Designing a minibinder against a Lachnospiraceae anti-sigma factor antagonist

Target sequence: METTWEVKGEDLFVGISGKLDTMNAMDLDEKFNDIPDEVRNIYFDLDGLIYIASAGLRVLYWANEYTEEKGGTAVLRNVSAEVLEILKITGFKDFVNIE

Starting binder: SEEIRREAKRIMMILRIAAFGGTEEEKEEALRRIKERFGASEELVEALRPLLEELMEIFKEKGEASDEEVREYRERIIEALERFQLNQ

Predicted complex (target, then binder):
Amino acid sequence: METTWEVKGEDLFVGISGKLDTMNAMDLDEKFNDIPDEVRNIYFDLDGLIYIASAGLRVLYWANEYTEEKGGTAVLRNVSAEVLEILKITGFKDFVNIE
Amino acid sequence: SEEIRREAKRIMMILRIAAFGGTEEEKEEALRRIKERFGASEELVEALRPLLEELMEIFKEKGEASDEEVREYRERIIEALERFQLNQ
């Protein structure tokens, strides 16, 4: 799994590719502990993400909760058909913004 | 109420994520997170446990819950919230 992490003012841009499995989700979760206080919006670029495990969904769930507490939004972009089906099965498609 | 319905949607999503994961560890993590995040009483957690176990069986058997099942379980979550969490 490869990730990118870029803060621009109130916006955090997170790129994720490969498989977001349990171990990779733990690493990503640790990065969110260091999120700057000014961040209100999180934009996930999921181009190249081919699978997401339940632990990865938990990370995305809590990222969305963070943005709601800050009065912002979380957005998922470039979601593959395979990952989109997982988001449907778990209810994420109706919970977060998907562009 | 509107707040209880929003909480039920959030709880239902946590349960569906855990059911997708399908393991005992995922189940116990989900219940622990509900207790911590929502300040849920032990009574609420124990009411949600069989719902999650049922959802895990549904996911094991057919890969997902139907729209009707999602609505039914959400209503059961609402009932549990009303019974065990209403006063906080």

All structures and binding effects described here were predicted by computation, and none was measured in a laboratory.

Trial 1. R10K+I17F+E64D lowered computed binding relative to the starting design, which remained the running best. In the binder's first helix, Lys10 kept the salt bridge to target Glu65 but lost Arg10's contacts with Glu68 and Phe95. Phe17 gave up target Ser54 and reached Arg58, Tyr61 and Thr90, while Asp64, in a loop, still touched target Ile89. The shorter reach of lysine or the bulk of phenylalanine may have been costly.

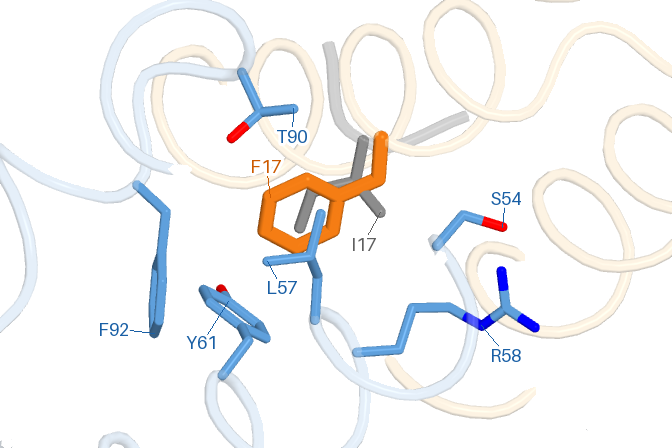
I17F beside target Ser54, Leu57, Arg58, Tyr61, Thr90 and Phe92, with the old side chain gray, the new one orange and target residues blue. Only one of the repeated predictions is pictured each time, with dashes for its possible hydrogen bonds; the text counts only contacts that most of the models share.

Trial 2. With M13L+L81V, the modelled interface improved, and the pair was carried forward. Leu13 occupied the same largely aromatic patch as methionine, formed by target Tyr61, Gly91, Phe92 and Phe95. Binder Arg16 gained a hydrogen bond to the backbone of target Thr90. Position 81, in the fourth helix, made no lasting target contact before or after. Leucine may fill the patch with less flexibility to lose, though an indirect effect of Val81 is also possible.

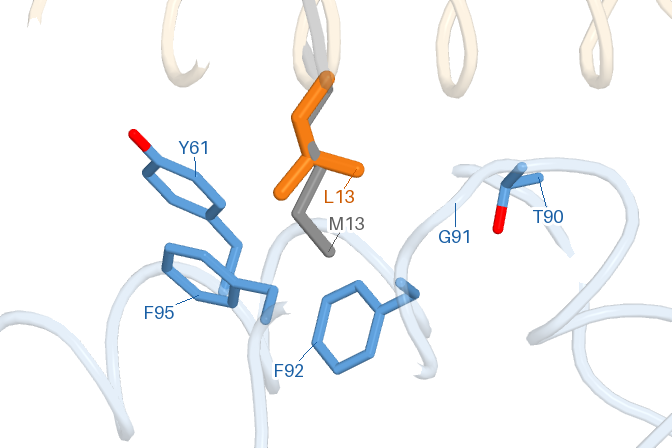
M13L with target Tyr61, Thr90, Gly91, Phe92 and Phe95.

Trial 3. G21P+F59M was expected to hurt binding badly and was dropped. Pro21 only grazed target Ser54, as glycine had, and Met59 in the third helix kept phenylalanine's contact with target Ile89. Binder Phe20, however, came away from target Ala53, Ser54 and Leu57. Proline lacks the backbone NH used in helical hydrogen bonds and may have distorted the helix next to Phe20.

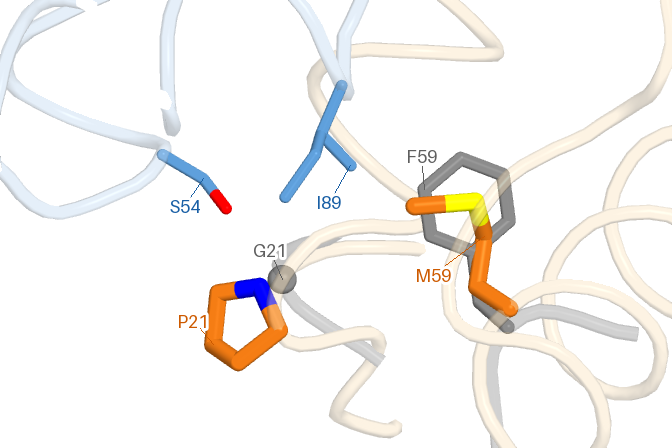
F59M and G21P with target Ser54 and Ile89.

Trial 4. I17V+E64R left computed binding about level, and the running best stood. The smaller Val17 held on to target Ser54 and Leu57 and exchanged Phe92 for Thr90, while binder Ile14 lost target Tyr61. Arg64 turned a like-charge pairing with target Glu85 into a salt bridge. The changes may have offset each other, or each may have mattered little.

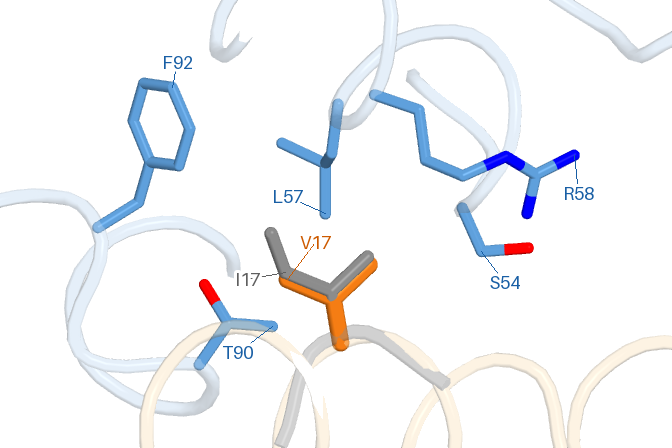
I17V with target Ser54, Leu57, Arg58, Thr90 and Phe92.

Trial 5. Computed binding fell steeply with L13F+I17M+G63F, and the edits were discarded. The binder could no longer be placed reliably, so the new contacts are unknown. Leu13 and Ile17 had both lain against target Phe92, and loop residue Gly63 had skimmed target Ile89. Crowding by the new side chains is plausible, as is a loop that needed glycine's flexibility.

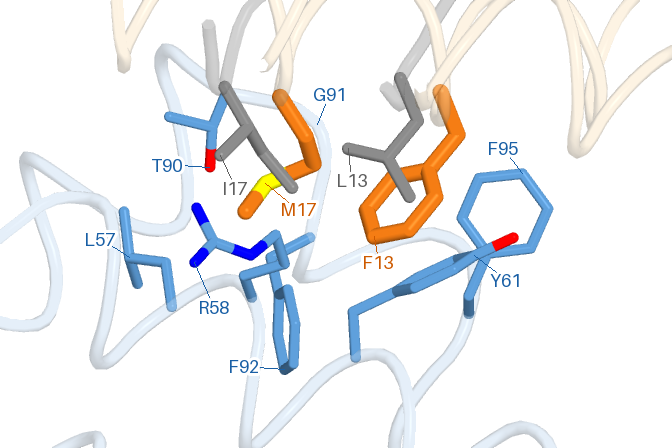
L13F and I17M with target Leu57, Tyr61, Gly91, Phe92 and Phe95.

Trial 6. R16K+I17V+E26Q also sent computed binding sharply down and was not kept. Again, no trustworthy arrangement of the complex emerged. Arg16 had hydrogen-bonded to the backbone of target Ile89 and Thr90, and Glu26, in the second helix, had engaged target Ser54 and Arg58. Since Val17 was tolerated in trial 4, suspicion falls on the other edits: lysine lacks arginine's broad hydrogen-bonding group, and glutamine cannot form a salt bridge.

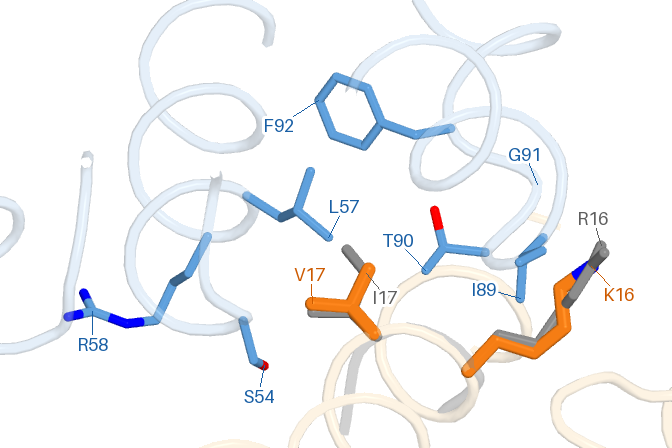
I17V and R16K with target Ser54, Leu57, Ile89, Thr90 and Phe92.

Trial 7. E7L+R33M was expected to help and became part of the running best. Arg33, in the second helix, had touched target Trp62 but placed its positive charge near target Arg58. Neutral Met33 packed against Arg58, Tyr61 and Trp62. Relief of repulsion probably contributed, even though binder Arg37 lost a salt bridge to target Glu65. Neither residue at position 7 held a steady contact, and its share is unknown.

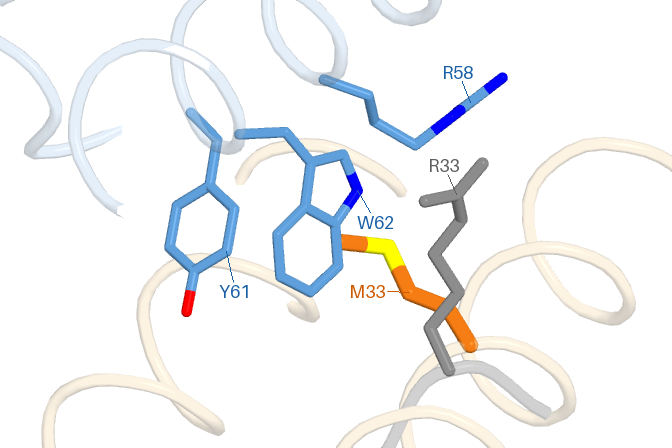
R33M with target Arg58, Tyr61 and Trp62.

Trial 8. The modelled interface deteriorated with F20H+E64I, so neither edit was retained. Phe20 had spanned target Ser54, Leu57, Ile86 and Thr90, whereas His20 reached only Thr90. Ile64 stayed against target Ile89 and removed the like charge near Glu85. The smaller, more polar histidine ring was probably a poor match for a mostly hydrophobic surface.

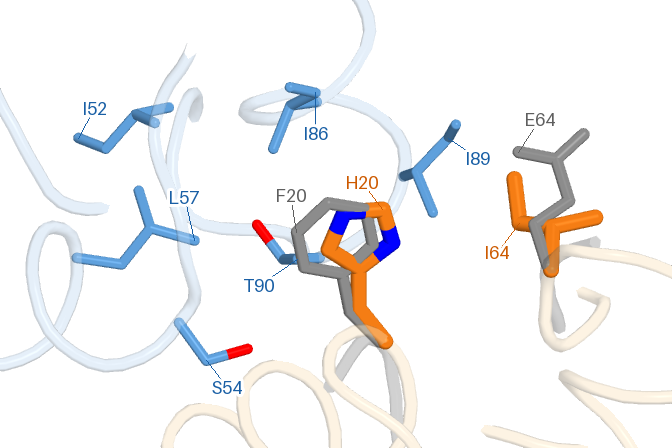
F20H and E64I with target Ser54, Leu57, Ile86, Ile89 and Thr90.

Trial 9. I17S+M33Y made little difference to computed binding, and the running best was unchanged. Ser17 kept target Ser54 and Leu57 but lost Thr90 and Phe92, and Tyr33 kept Arg58 and Tyr61 but lost Trp62. Among other shifts, binder Glu29 formed a salt bridge with target Arg58, and binder Arg10 and Phe38 settled against target Tyr61. These gains may have balanced the losses.

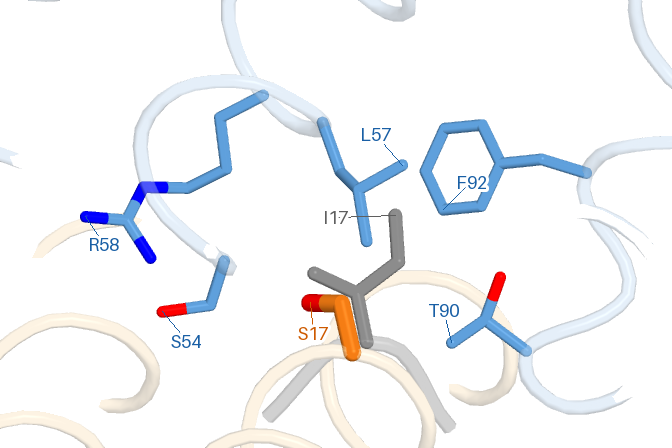
I17S with target Ser54, Leu57, Arg58, Thr90 and Phe92.

Trial 10. Computed binding went up with I14L+M33Q+F38M, and all three were carried forward. Ile14 and Phe38 had only brushed target Tyr61. Now Leu14 packed against Tyr61 and Trp62, Met38 rested on Trp62, and Gln33 traded methionine's packing for a hydrogen bond to Trp62. The backbone of binder Arg10 also hydrogen-bonded to Tyr61, while binder Glu64 withdrew from target Glu85 and Ile89. A closer fit around the two aromatic rings seems the likely explanation.

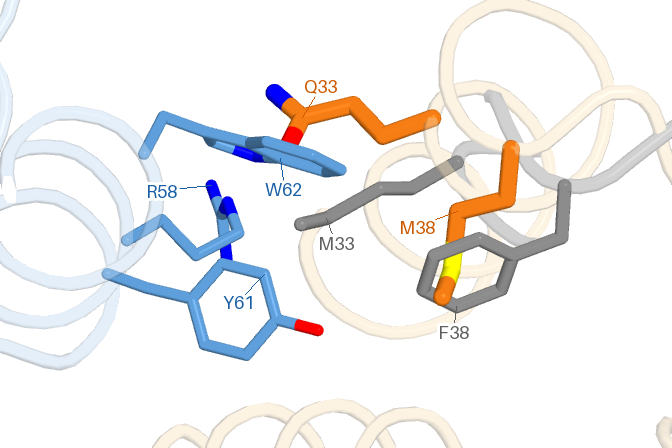
M33Q and F38M with target Arg58, Tyr61 and Trp62.

Trial 11. F20S+R37W+M38K caused a large drop in computed binding and was set aside. Ser20 made only glancing contact with target Ser54 and Thr90, leaving Leu57 and Ile86 behind. Neither Trp37 nor Lys38 kept its predecessor's hold on target Trp62, and the hydrogen bonds from binder Gln33 and Arg10 disappeared. The design appears to have lost support at both ends of the site.

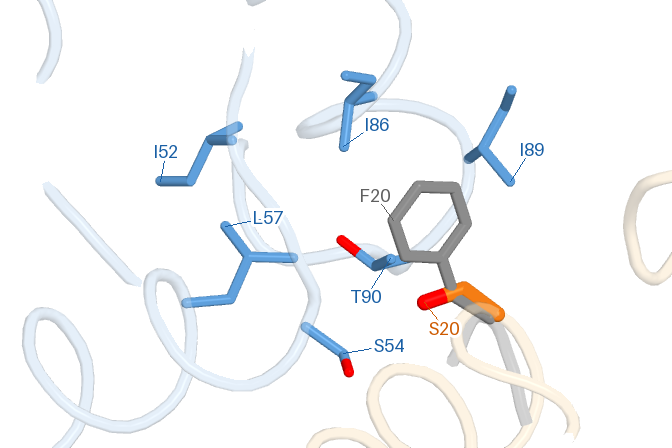
F20S with target Ser54, Leu57, Ile86 and Thr90.

Trial 12. Under L14I+R16F+E26T, the modelled interface deteriorated severely, and the running best stayed. Ile14 reached target Tyr61 but not Trp62. Phe16 still lay on target Thr90, but its ring could not donate arginine's hydrogen bonds. The short, neutral Thr26 lost both the hydrogen bond to target Ser54 and the salt bridge to Arg58. As in trial 6, these polar links seemed important, though positions 16 and 26 again changed together.

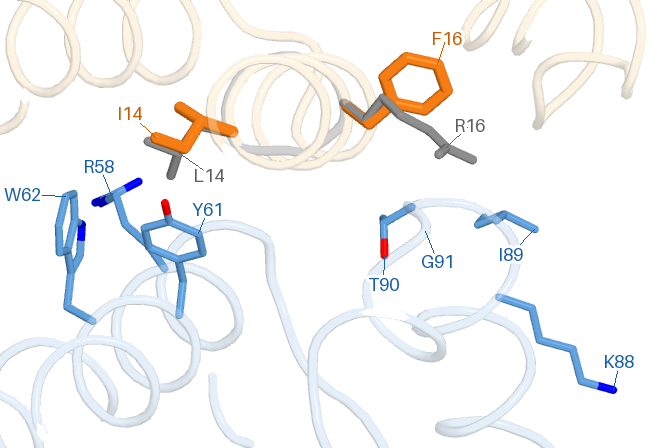
R16F and L14I with target Tyr61, Trp62, Ile89 and Thr90.

Trial 13. L14I+E64Y was expected to hurt and was not adopted. Tyr64 scarcely met target Ile89, much like the glutamate it replaced. Ile14 again fell short of target Trp62, and binder Arg10 again lost its backbone hydrogen bond to Tyr61. With so little change at position 64, the result suggests that leucine, which branches farther from the backbone, fits position 14 better.

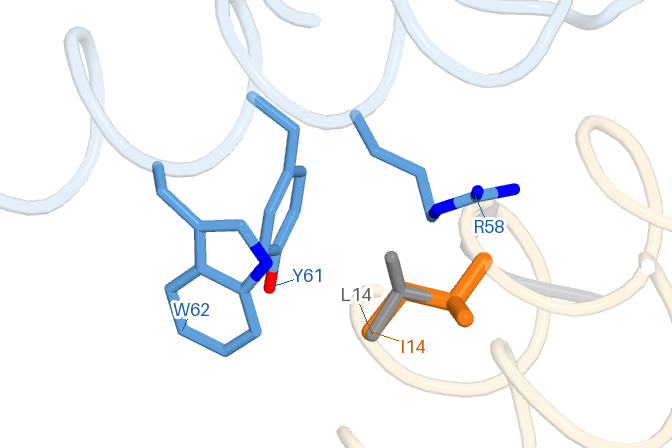
L14I with target Arg58, Tyr61 and Trp62.

Trial 14. Computed binding declined with L13M+I17A+F20V, which was dropped. Met13 kept the target's aromatic residues but lost Gly91, Ala17 touched only target Leu57, and Val20 exchanged phenylalanine's broad footprint for target Ile89 alone. Because a small residue at position 17 was tolerated in trial 9, shrinking Phe20 is the stronger suspect, perhaps compounded by the return of Met13.

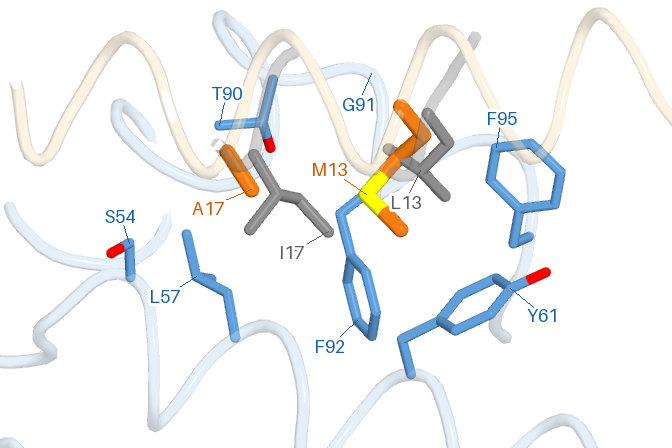
L13M and I17A with target Ser54, Leu57, Tyr61, Gly91, Phe92 and Phe95.

Trial 15. R16H+E29D was expected to hurt greatly and was not carried forward. His16 kept the hydrogen bond to the backbone of target Thr90 but lost the one to Ile89. Asp29 formed a salt bridge with target Arg58, where Glu29 had simply packed. These modest shifts do not explain the size of the drop, although it fits the earlier hints that Arg16 is hard to replace.

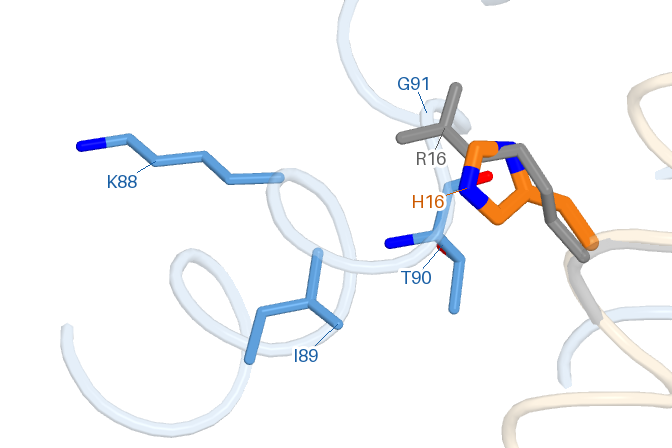
R16H with target Lys88, Ile89, Thr90 and Gly91.

Trial 16. G21F+F59Y brought computed binding down, leaving the running best in place. Phe21 packed against target Ala53, Ser54 and Leu57, and Tyr59 added a hydrogen bond to the backbone of target Ile89. However, binder Phe20 lost target Ser54, Leu13 lost Gly91, and Arg10 lost its hydrogen bond to Tyr61. The added bulk may have nudged the first helix out of position.

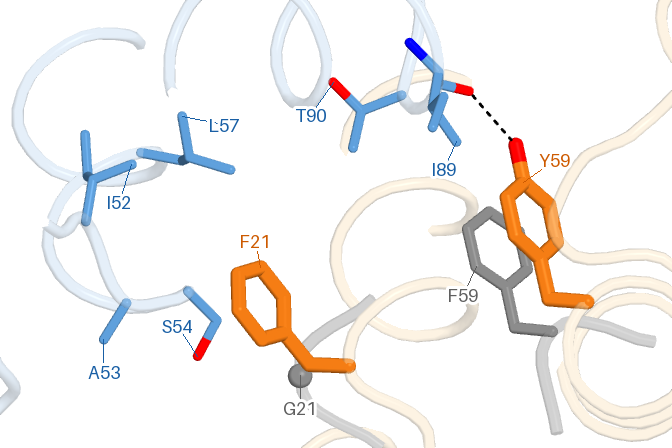
G21F and F59Y with target Ala53, Ser54, Leu57 and Ile89.

The best design overall came from trial 10 and differed from the start by E7L+M13L+I14L+R33Q+F38M+L81V. Its computed binding was far better, and its interface was modelled with confidence.

Final binder: SEEIRRLAKRIMLLLRIAAFGGTEEEKEEALRQIKERMGASEELVEALRPLLEELMEIFKEKGEASDEEVREYRERIIEAVERFQLNQ

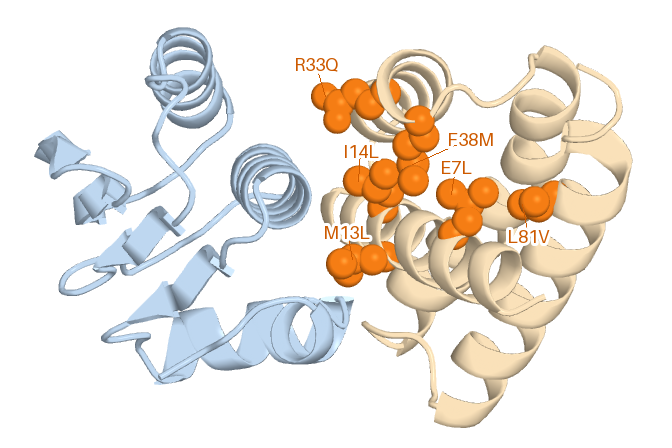
The final complex, with the target pale blue, the binder pale orange and side chains that differ from the start as orange spheres.

Although most edits were never tested alone, the predictions favored a hydrophobic face on the binder's first helix: Leu13 against target Tyr61, Phe92 and Phe95, Leu14 against Tyr61 and Trp62, and a large nonpolar ring at position 20 over Leu57 and Ile86. Position 17 accommodated isoleucine, valine or serine. Around target Trp62, the preferred combination was neutral Gln33 for hydrogen bonding, with Arg37 and Met38 for packing.

The favored polar anchors were binder Arg16 on the backbone of target Ile89 and Thr90, Glu26 on target Ser54 and Arg58, and Arg10 on target Glu65. The predictions argued against replacing these, putting a positive charge at position 33 near target Arg58, shrinking Phe20, or disturbing Gly21 and Phe59. New contacts were no guarantee of better computed binding, particularly when established ones were lost.